Biochemist: The target is a ribbon-helix-helix domain protein from Leptospira, the antitoxin component of a toxin-antitoxin system.

Its sequence is: MNSNLKEIDAVTEQLKSVQLALDYFKEKQLKRESVSEAAVEFVEKASLVLDRAERSEITLSEDQRRKIKNNLLKIRASLVKNQE

The starting minibinder is: MNEKEIKVYAMNKIMVAIKEAQKRPELDLKLKQMFYMDNVVEEIVKKEIPDPKIADRILEYADESTVAVIQKSGGDLELALKLAEERKEEAKKQ

The two are predicted to dock like this:
């Protein structure tokens, strides 16, 4: 049971990190500052969470999965288009 | 709601969201437009569609379609509106 609690804690921290990276990206966007560093960080963290969920290593609610997937889609597309 | 009805409904709400975005000149980047439009669509869908399973299906399709029309339009909201209308008409033919 301790390993299950440590795994839950690790997933919680990973989801918190994804949310913090998204919030940071939105802050940069609102301030009209460069978003490229924030976008790369978010893509890395969100991709890992989704990949682990697809491998059944972690469990996400349907709403969590949809929102992370959608934000990843939008921000990933931004990296390709915003190489200015 | 069947698959066709879900797609048509979603596209109607995306068209509403584009019109709302047109009123906001600060939405001058594709990502700002997409984030704003997603919020508008989600608010409407969750108020109008009480069954959460159907709402989730609508929002999943709407999320993908918003990215598609904004990317293809290059953030030109008049073009995005045309593209959204075309996407709705294609969904009706299915």
């Amino acid at each position: 049971m301790n390993s299950n609690l440590k795994e839950i804690d690790a997933v919680t921290e990973q989801l918190k990190s994804v949310q913090l990276a998204l919030d940071y990206f939105k802050e940069k966007q609102l301030k009209r500052e460069s978003v490229s560093e924030a976008a790369v960080e978010f893509v890395e963290k969100a991709s890992l969470v989704l990949d682990r969920a697809e491998r059944s290593e972690i469990t996400l609610s349907e709403d969590q999965r949809r929102k992370i997937k959608n934000n990843l889609l939008k921000i990933r597309a931004s990296l390709v288009k915003n190489q200015e | 709601m069947n698959e066709k009805e879900i797609k048509v409904y979603a596209m109607n709400k995306i068209m509403v969201a584009i019109k709302e975005a047109q009123k906001r000149p600060e939405l001058d980047l594709k990502l700002k437009q997409m984030f704003y439009m997603d919020n508008v669509v989600e608010e409407i869908v969750k108020k109008e569609i009480p069954d959460p399973k159907i709402a989730d299906r609508i929002l999943e399709y709407a999320d993908e379609s918003t990215v598609a029309v904004i990317q293809k339009s290059g953030g030109d909201l008049e073009l995005a509106l045309k593209l959204a209308e075309e996407r709705k008409e294609e969904a009706k033919k299915q």

Structural biologist: Every structure and outcome we discuss is a computed prediction, plausible but unverified by measurement.

Biochemist: Is the mutant with D28E and K32L a better binder than this parent sequence?

Structural biologist: No, it's predicted to be poorer. The edits lengthen an acidic side chain in a binder loop and remove a positive charge from helix 2. Neither version has a reliable placement on the target, so contacts can't explain the loss.

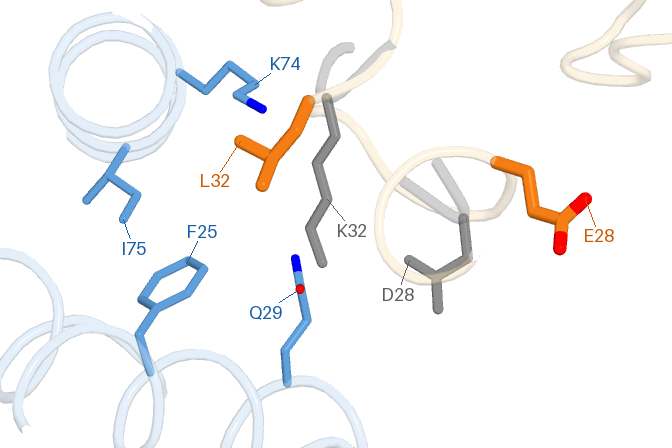
K32L and D28E near target Phe25, Gln29, Lys74 and Ile75, with the old binder laid onto the new pose, old side chains gray, new ones orange and target residues blue. These views use one predicted model apiece and draw its polar contacts as dashes; the text follows the consensus of the predictions, so the two can differ.

Biochemist: What does D28E with F35L do to binding strength?

Structural biologist: Predicted binding strength decreases. Besides the longer loop acid, the binder's helix 2 trades an aromatic ring for a smaller, branched side chain. That may leave less surface to bury, but the binding mode remains uncertain.

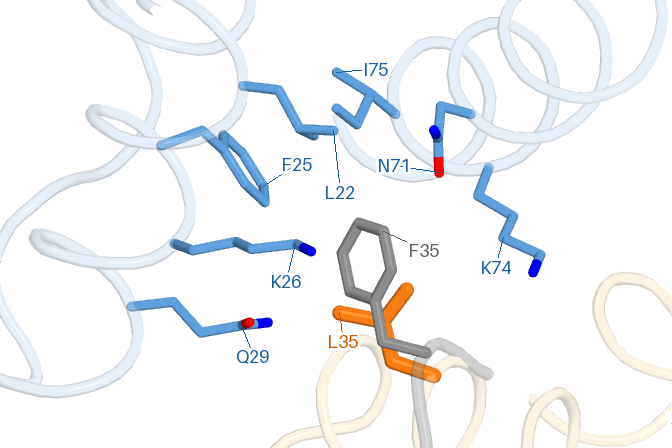
F35L among target residues including Phe25, Lys26, Gln29 and Ile75.

Biochemist: Does the mutant with A10V, K32L and V67Q hold on more tightly?

Structural biologist: Seemingly not; its modelled grip loosens. Binder helices 1 and 2 become more hydrophobic and helix 3 more polar. Without a trustworthy complex, I can't single out a cause.

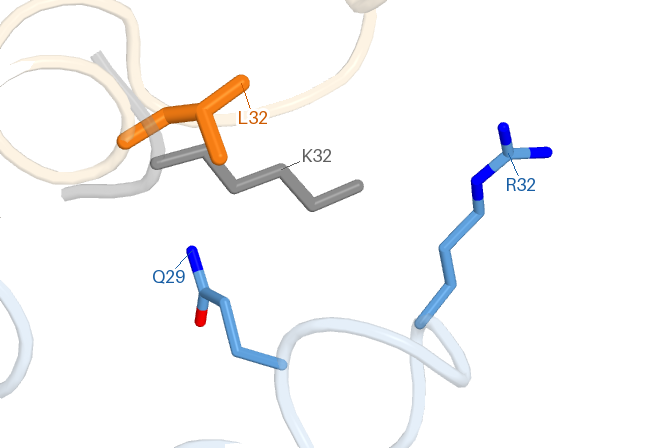
K32L beside target Gln29 and Arg32.

Biochemist: What would you expect from L31M with L59W?

Structural biologist: Expect weaker binding, likely. One binder leucine becomes a flexible methionine in helix 2, the other a bulky tryptophan in helix 3. Where either meets the target is unresolved.

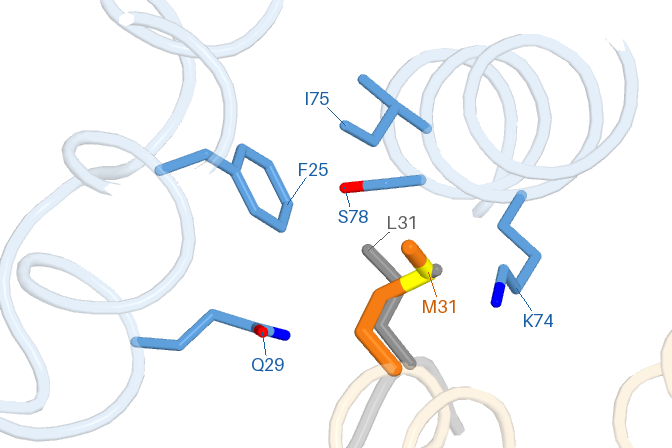
L31M with target Phe25, Gln29, Lys74, Ile75 and Ser78.

Biochemist: Is the L31F and D38T version better than the parent sequence?

Structural biologist: No, they're predicted to be on par. The binder's helix 2 gains a ring and loses a negative charge without finding a definite position on the target. The starting design remains the parent sequence.

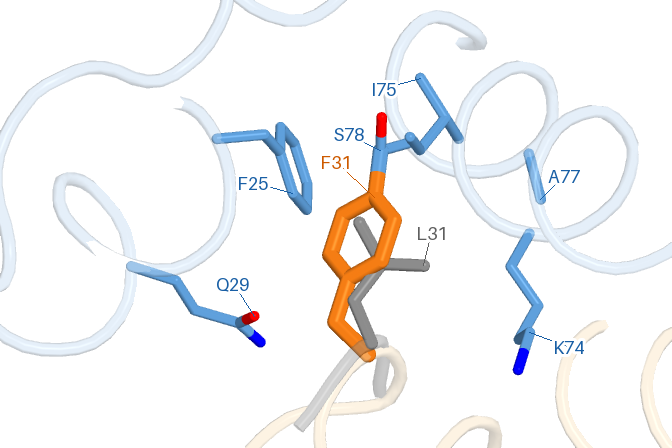
L31F near target residues including Phe25, Lys74 and Ile75.

Biochemist: How do L31N and V67Q affect binding?

Structural biologist: Computed binding strength decreases. Both edits replace hydrophobic binder side chains with amides, which are costlier to bury. That could matter, though there are no dependable contacts to check it against.

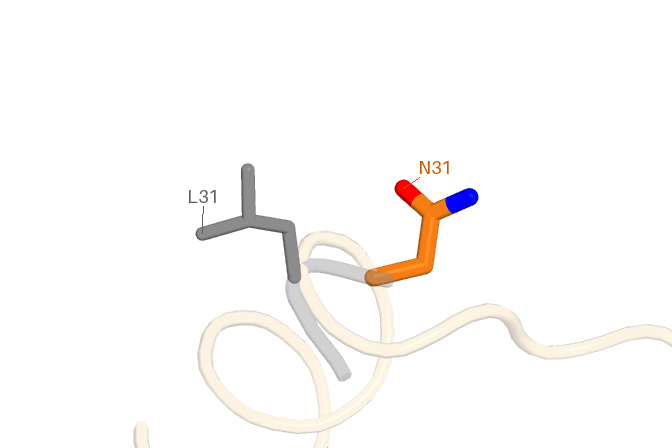
L31N, with the old binder laid onto the new pose and no target residue close enough to draw.

Biochemist: Do L29N and K32M give a tighter hold?

Structural biologist: Seemingly yes, in the prediction, and the binder now takes a well-defined position. Its loop residue Asn29 hydrogen-bonds to target Gln29, while its Met32 in helix 2 rests against that same glutamine. An amide partner and a flexible, uncharged neighbour may suit this spot, though I can't separate their effects. Both edits enter the parent sequence.

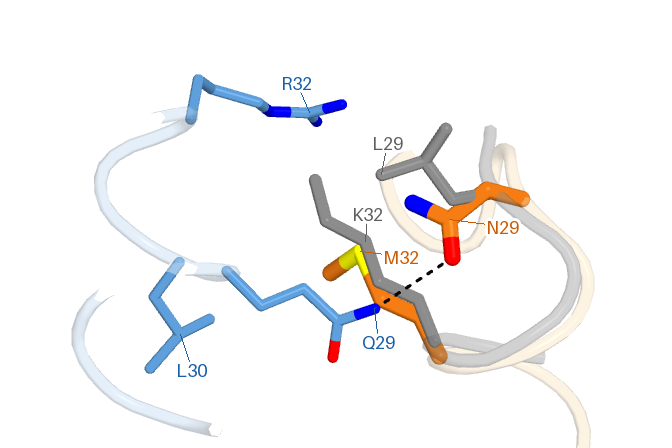
K32M and L29N beside target Gln29, Leu30 and Arg32.

Biochemist: What should I expect if L31Y and E42D are applied?

Structural biologist: Expect much weaker binding. In the parent sequence, Leu31 nestles against target Phe25, Gln29, Lys74 and Ser78, and binder Glu42 forms salt bridges with target Arg66 and Lys67. The mutant has no reliable placement. Tyrosine's hydroxyl may fit poorly, or aspartate's shorter reach may be less suitable.

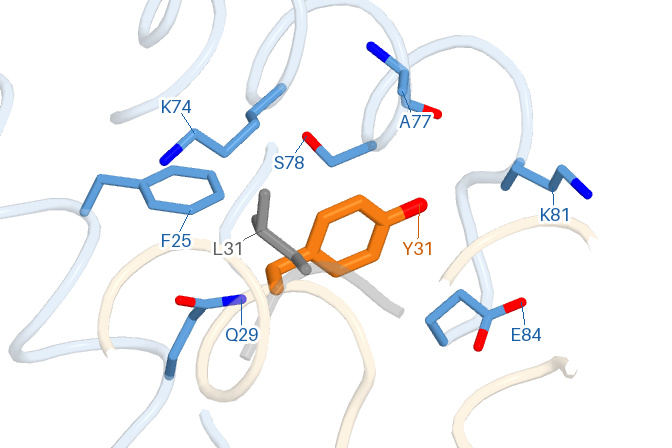
L31Y among target residues including Phe25, Gln29, Lys74 and Ser78.

Biochemist: Is the mutant with N39D and Q71E a better binder?

Structural biologist: Yes, it's predicted to be far better. Binder Asn39 in helix 2 has no stable partner, whereas Asp39 makes a salt bridge with target Lys26. In helix 3, Glu71 gives up the glutamine's packing on target Ala77 and its hydrogen bond to that residue's backbone.

Elsewhere, the backbone of binder Glu26 gains a hydrogen bond to target Arg32, while the binder's Asn29 hydrogen bond and some packing against target Leu73 and Ser78 disappear. Added negative charge plausibly suits this lysine- and arginine-rich surface. Both edits carry forward.

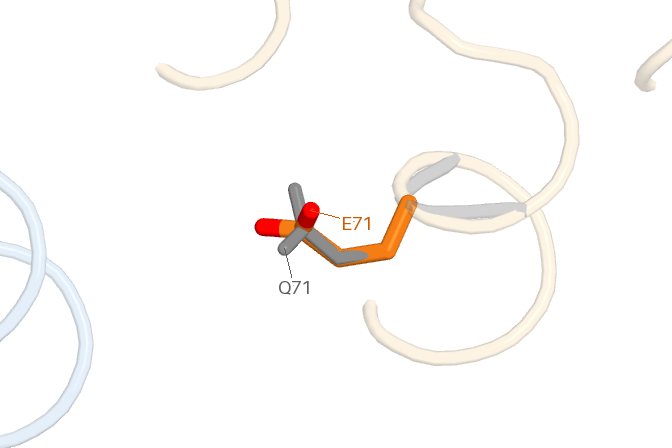
Q71E, with the old binder laid onto the new pose and no target residue near enough to show.

Biochemist: What is the impact of M32K, A55R and E64L?

Structural biologist: Predicted binding strength decreases sharply. Binder Met32 lies against target Gln29 and Leu30; lysine keeps only the Gln29 packing and brings a positive charge near target Arg32. That arginine also loses its bond to the binder's Glu26 backbone. In binder helix 3, Arg55 finds no partner and Leu64 only grazes target Leu73, so repulsion at position 32 is my main suspect.

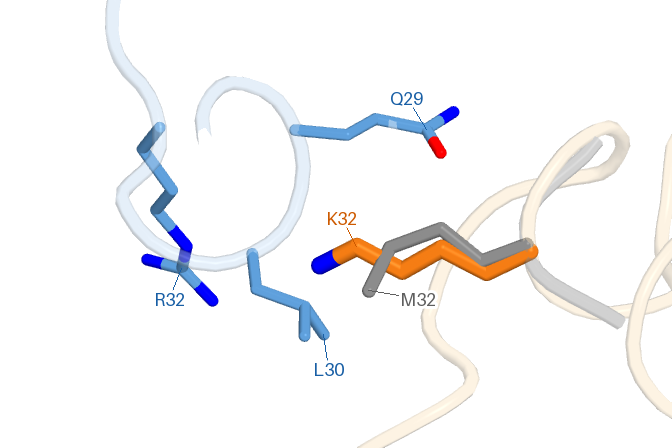
M32K with target Gln29, Leu30 and Arg32.

Biochemist: Does the D28K and M32L mutant grip more tightly?

Structural biologist: Seemingly not; its predicted grip loosens greatly. Binder Asp28 forms a salt bridge with target Arg32, and lysine puts a like charge there instead. Binder Leu32 still touches target Leu30 but misses Gln29. The binder also loses its Glu26 backbone bond and the contact between its Phe35 and target Ile75. Charge reversal and poorer packing may both contribute.

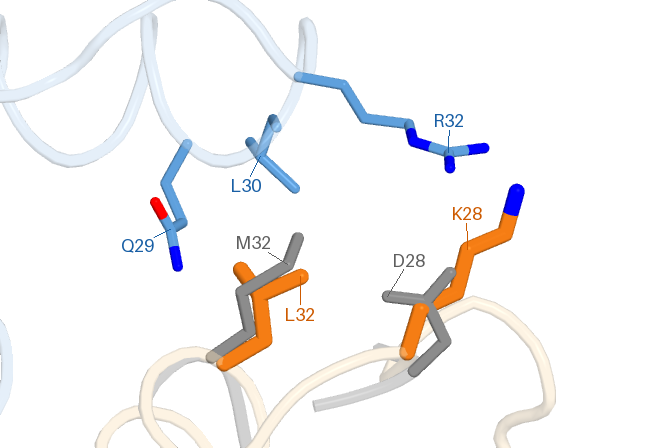
M32L and D28K near target Gln29, Leu30 and Arg32.

Biochemist: What would you expect from D28Y with D56M?

Structural biologist: Expect far weaker binding, likely. Replacing binder Asp56 removes an acid close to target Asp63, which might seem helpful. But tyrosine can't reproduce the salt bridge from binder Asp28 to target Arg32, and that may outweigh any relief. The mutant's placement is too uncertain to assign new contacts.

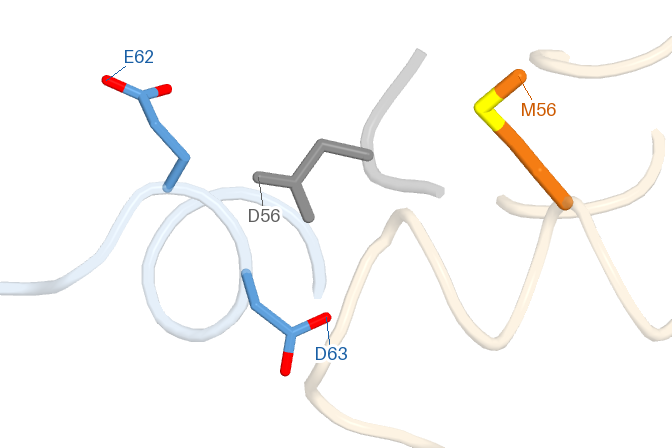
D56M near target Glu62 and Asp63, with the mutant laid onto the earlier design's pose.

Biochemist: Do K30E, D56E and T66I make a better binder than the parent sequence?

Structural biologist: Yes, it's computed to be the better binder. Binder position 30 in helix 2, previously unpaired, now forms a salt bridge with target Lys81. The longer binder Glu56 reaches target Arg66 and packs against Glu62, although it sits near the negative charges of target Glu62 and Asp63. Binder Glu42 loses its own bridge to that arginine, and binder position 66 has no lasting contact either way. The new charge pairs probably help, and all three edits are kept.

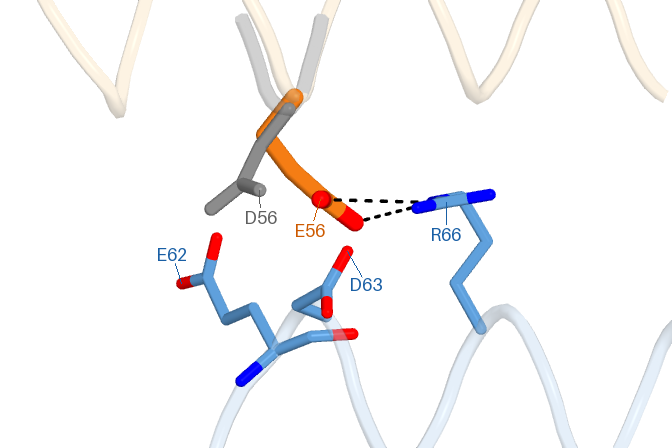
D56E beside target Glu62, Asp63 and Arg66.

Biochemist: How does binding change with N29W and D39Q?

Structural biologist: Modelled binding strength falls steeply. In this parent sequence, Asn29 only brushes target Gln29 and Arg32, and binder Asp39 now just skims target Lys26. The tryptophan leans on target Gln29, while the new glutamine has no steady partner. The binder also loses its Glu26 backbone bond and Met32 packing with target Arg32, and its Glu42 packing with target Lys67. The large ring may be unsettling the loop.

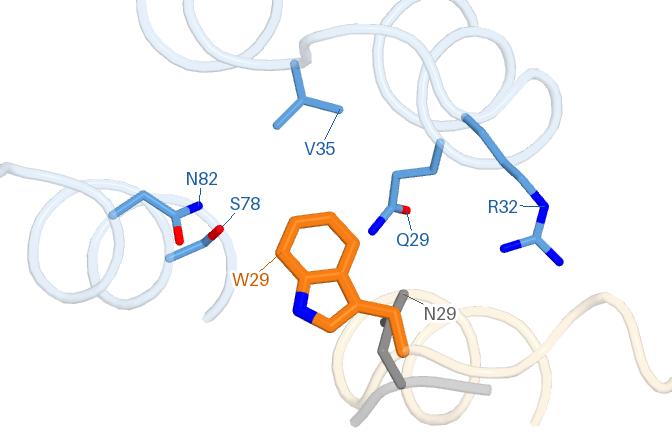
N29W with target Gln29, Arg32, Val35, Ser78 and Asn82.

Biochemist: Does the mutant with E26G and L59F hold the target more firmly?

Structural biologist: Seemingly not; its computed grip loosens. Binder position 59 lies against target Arg66 as either leucine or phenylalanine. Binder Gly26, however, loses the backbone hydrogen bond to target Arg32, and nearby packing shifts. Glycine has the backbone atoms for that bond, but may leave the loop too flexible to present them.

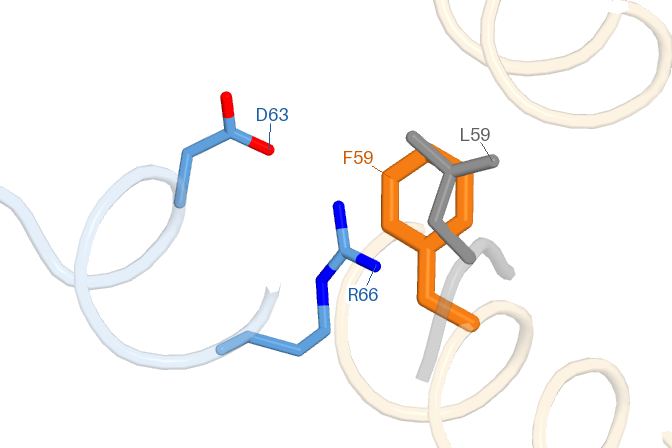
L59F beside target Asp63 and Arg66.

Biochemist: What do you expect of E56Q, E64S and V67L?

Structural biologist: Expect stronger binding, probably. All three lie in binder helix 3. Gln56 trades the glutamate's salt bridge for hydrogen bonds to target Asp63 and Arg66, and packs against target Glu62 and Asp63 without a like charge. A neutral amide seems well suited to this patch of mixed charges.

Binder Leu67 reaches target Leu73 as well as Lys74, where valine meets only the lysine, and binder position 64 stays out of contact. Binder Glu42 also regains its bridge to target Arg66, and the binder's own Asp63 gains a backbone hydrogen bond to target Lys74. The edits share the credit and join the parent sequence.

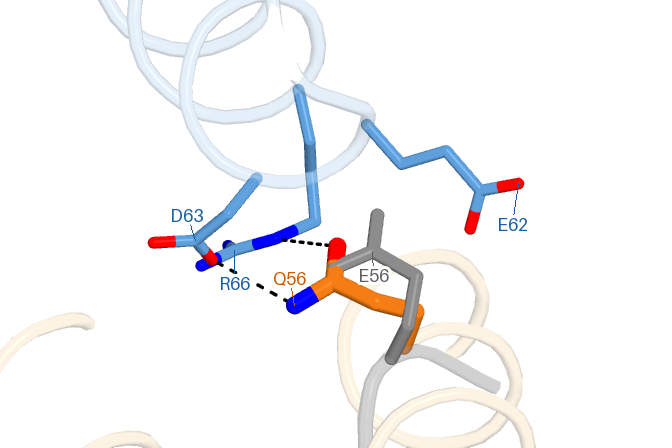
E56Q with target Glu62, Asp63 and Arg66.

Biochemist: Is the version with F35M, E42D and I66Y a better binder?

Structural biologist: No, it's predicted to be far poorer. Binder Phe35 spans target Phe25, Lys26, Gln29 and Ile75, and methionine keeps only the first two. Binder Asp42 retains the salt bridges, while binder Tyr66 loses isoleucine's faint touch on target Lys74. Binder Gln56 also lets go of target Asp63. Losing the ring may be the main cost, and new polar contacts elsewhere don't make up the deficit.

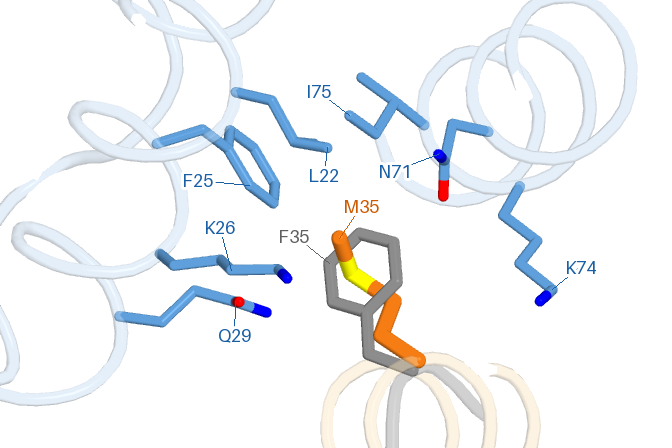
F35M among target residues including Phe25, Lys26, Gln29 and Ile75.

Biochemist: What effect do F35Y, E42Y and Q56W have?

Structural biologist: Predicted binding strength drops a long way, and the complex is no longer well defined. The edits add a hydroxyl to the binder's well-packed Phe35, remove the charge that pairs with target Arg66 and Lys67, and replace a hydrogen-bonding amide with a bulky ring. Any of these could be responsible.

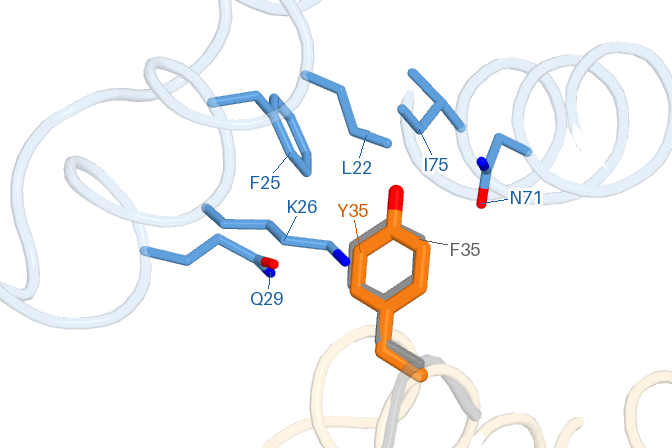
F35Y with target Leu22, Phe25, Lys26, Gln29, Asn71 and Ile75.

Biochemist: Do D28W, D63I and L67I tighten the hold?

Structural biologist: Seemingly not; the modelled grip is much looser. Binder Trp28 lies against target Arg32 and hydrogen-bonds to the backbone of target Gln29, but the salt bridge is gone. Binder Ile63 touches target Arg66 and Asn70, without the aspartate's bridge to that arginine or its backbone bond to target Lys74. Binder Ile67 no longer reaches target Leu73. Packing appears to be a poor substitute for these charge pairs.

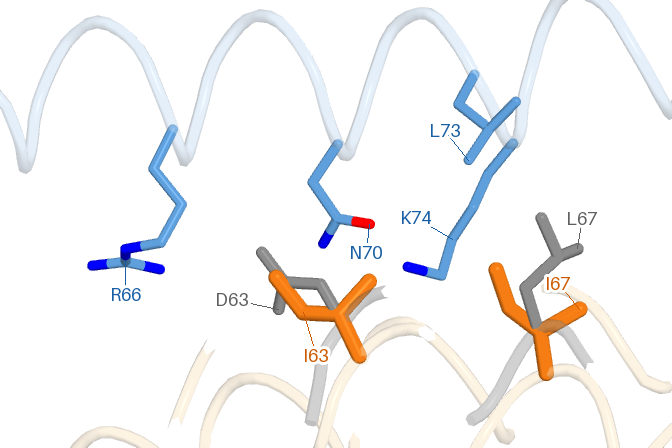
D63I and L67I near target Arg66, Asn70, Leu73 and Lys74.

Biochemist: Which design comes out best overall?

Structural biologist: The one carrying L29N, K30E, K32M, N39D, D56Q, E64S, T66I, V67L and Q71E. It is predicted to bind far better than the start, with a confidently modelled interface.

Its sequence is: MNEKEIKVYAMNKIMVAIKEAQKRPELDNELMQMFYMDDVVEEIVKKEIPDPKIAQRILEYADSSILAVIEKSGGDLELALKLAEERKEEAKKQ

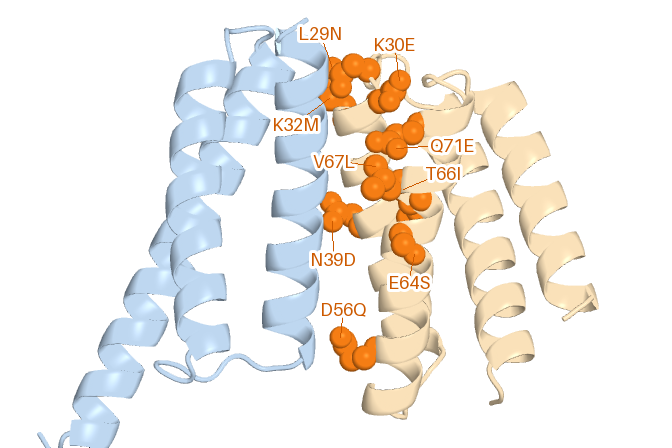
The whole final complex, with the target pale blue, the binder pale orange and side chains that differ from the start as orange spheres.

Biochemist: So what does this target want from a binder?

Structural biologist: The predictions favor a hydrophobic centre on binder helix 2. There, Leu31 and Phe35 cover target Phe25 and Ile75, and the binder's flexible Met32 lies against target Gln29 and Arg32. On helix 3, binder Leu59 meets target Arg66, and binder Leu67 meets target Leu73 and Lys74.

Around that centre they favor acids facing the target's positive charges. Binder Asp28 pairs with target Arg32, binder Glu30 with target Lys81, binder Asp38 with target Lys74, binder Glu42 with target Arg66 and Lys67, and binder Asp63 with target Arg66. Beside the target's acidic Glu62 and Asp63, they lean toward neutral glutamine at binder position 56.

Because the edits come in groups, each preference is an inference. Still, the predictions argue against positive charge near target Arg32, glycine at binder position 26, tryptophan at 29, polar groups at 31, replacing the binder's Phe35, and trading its salt-bridging acids for hydrophobic bulk.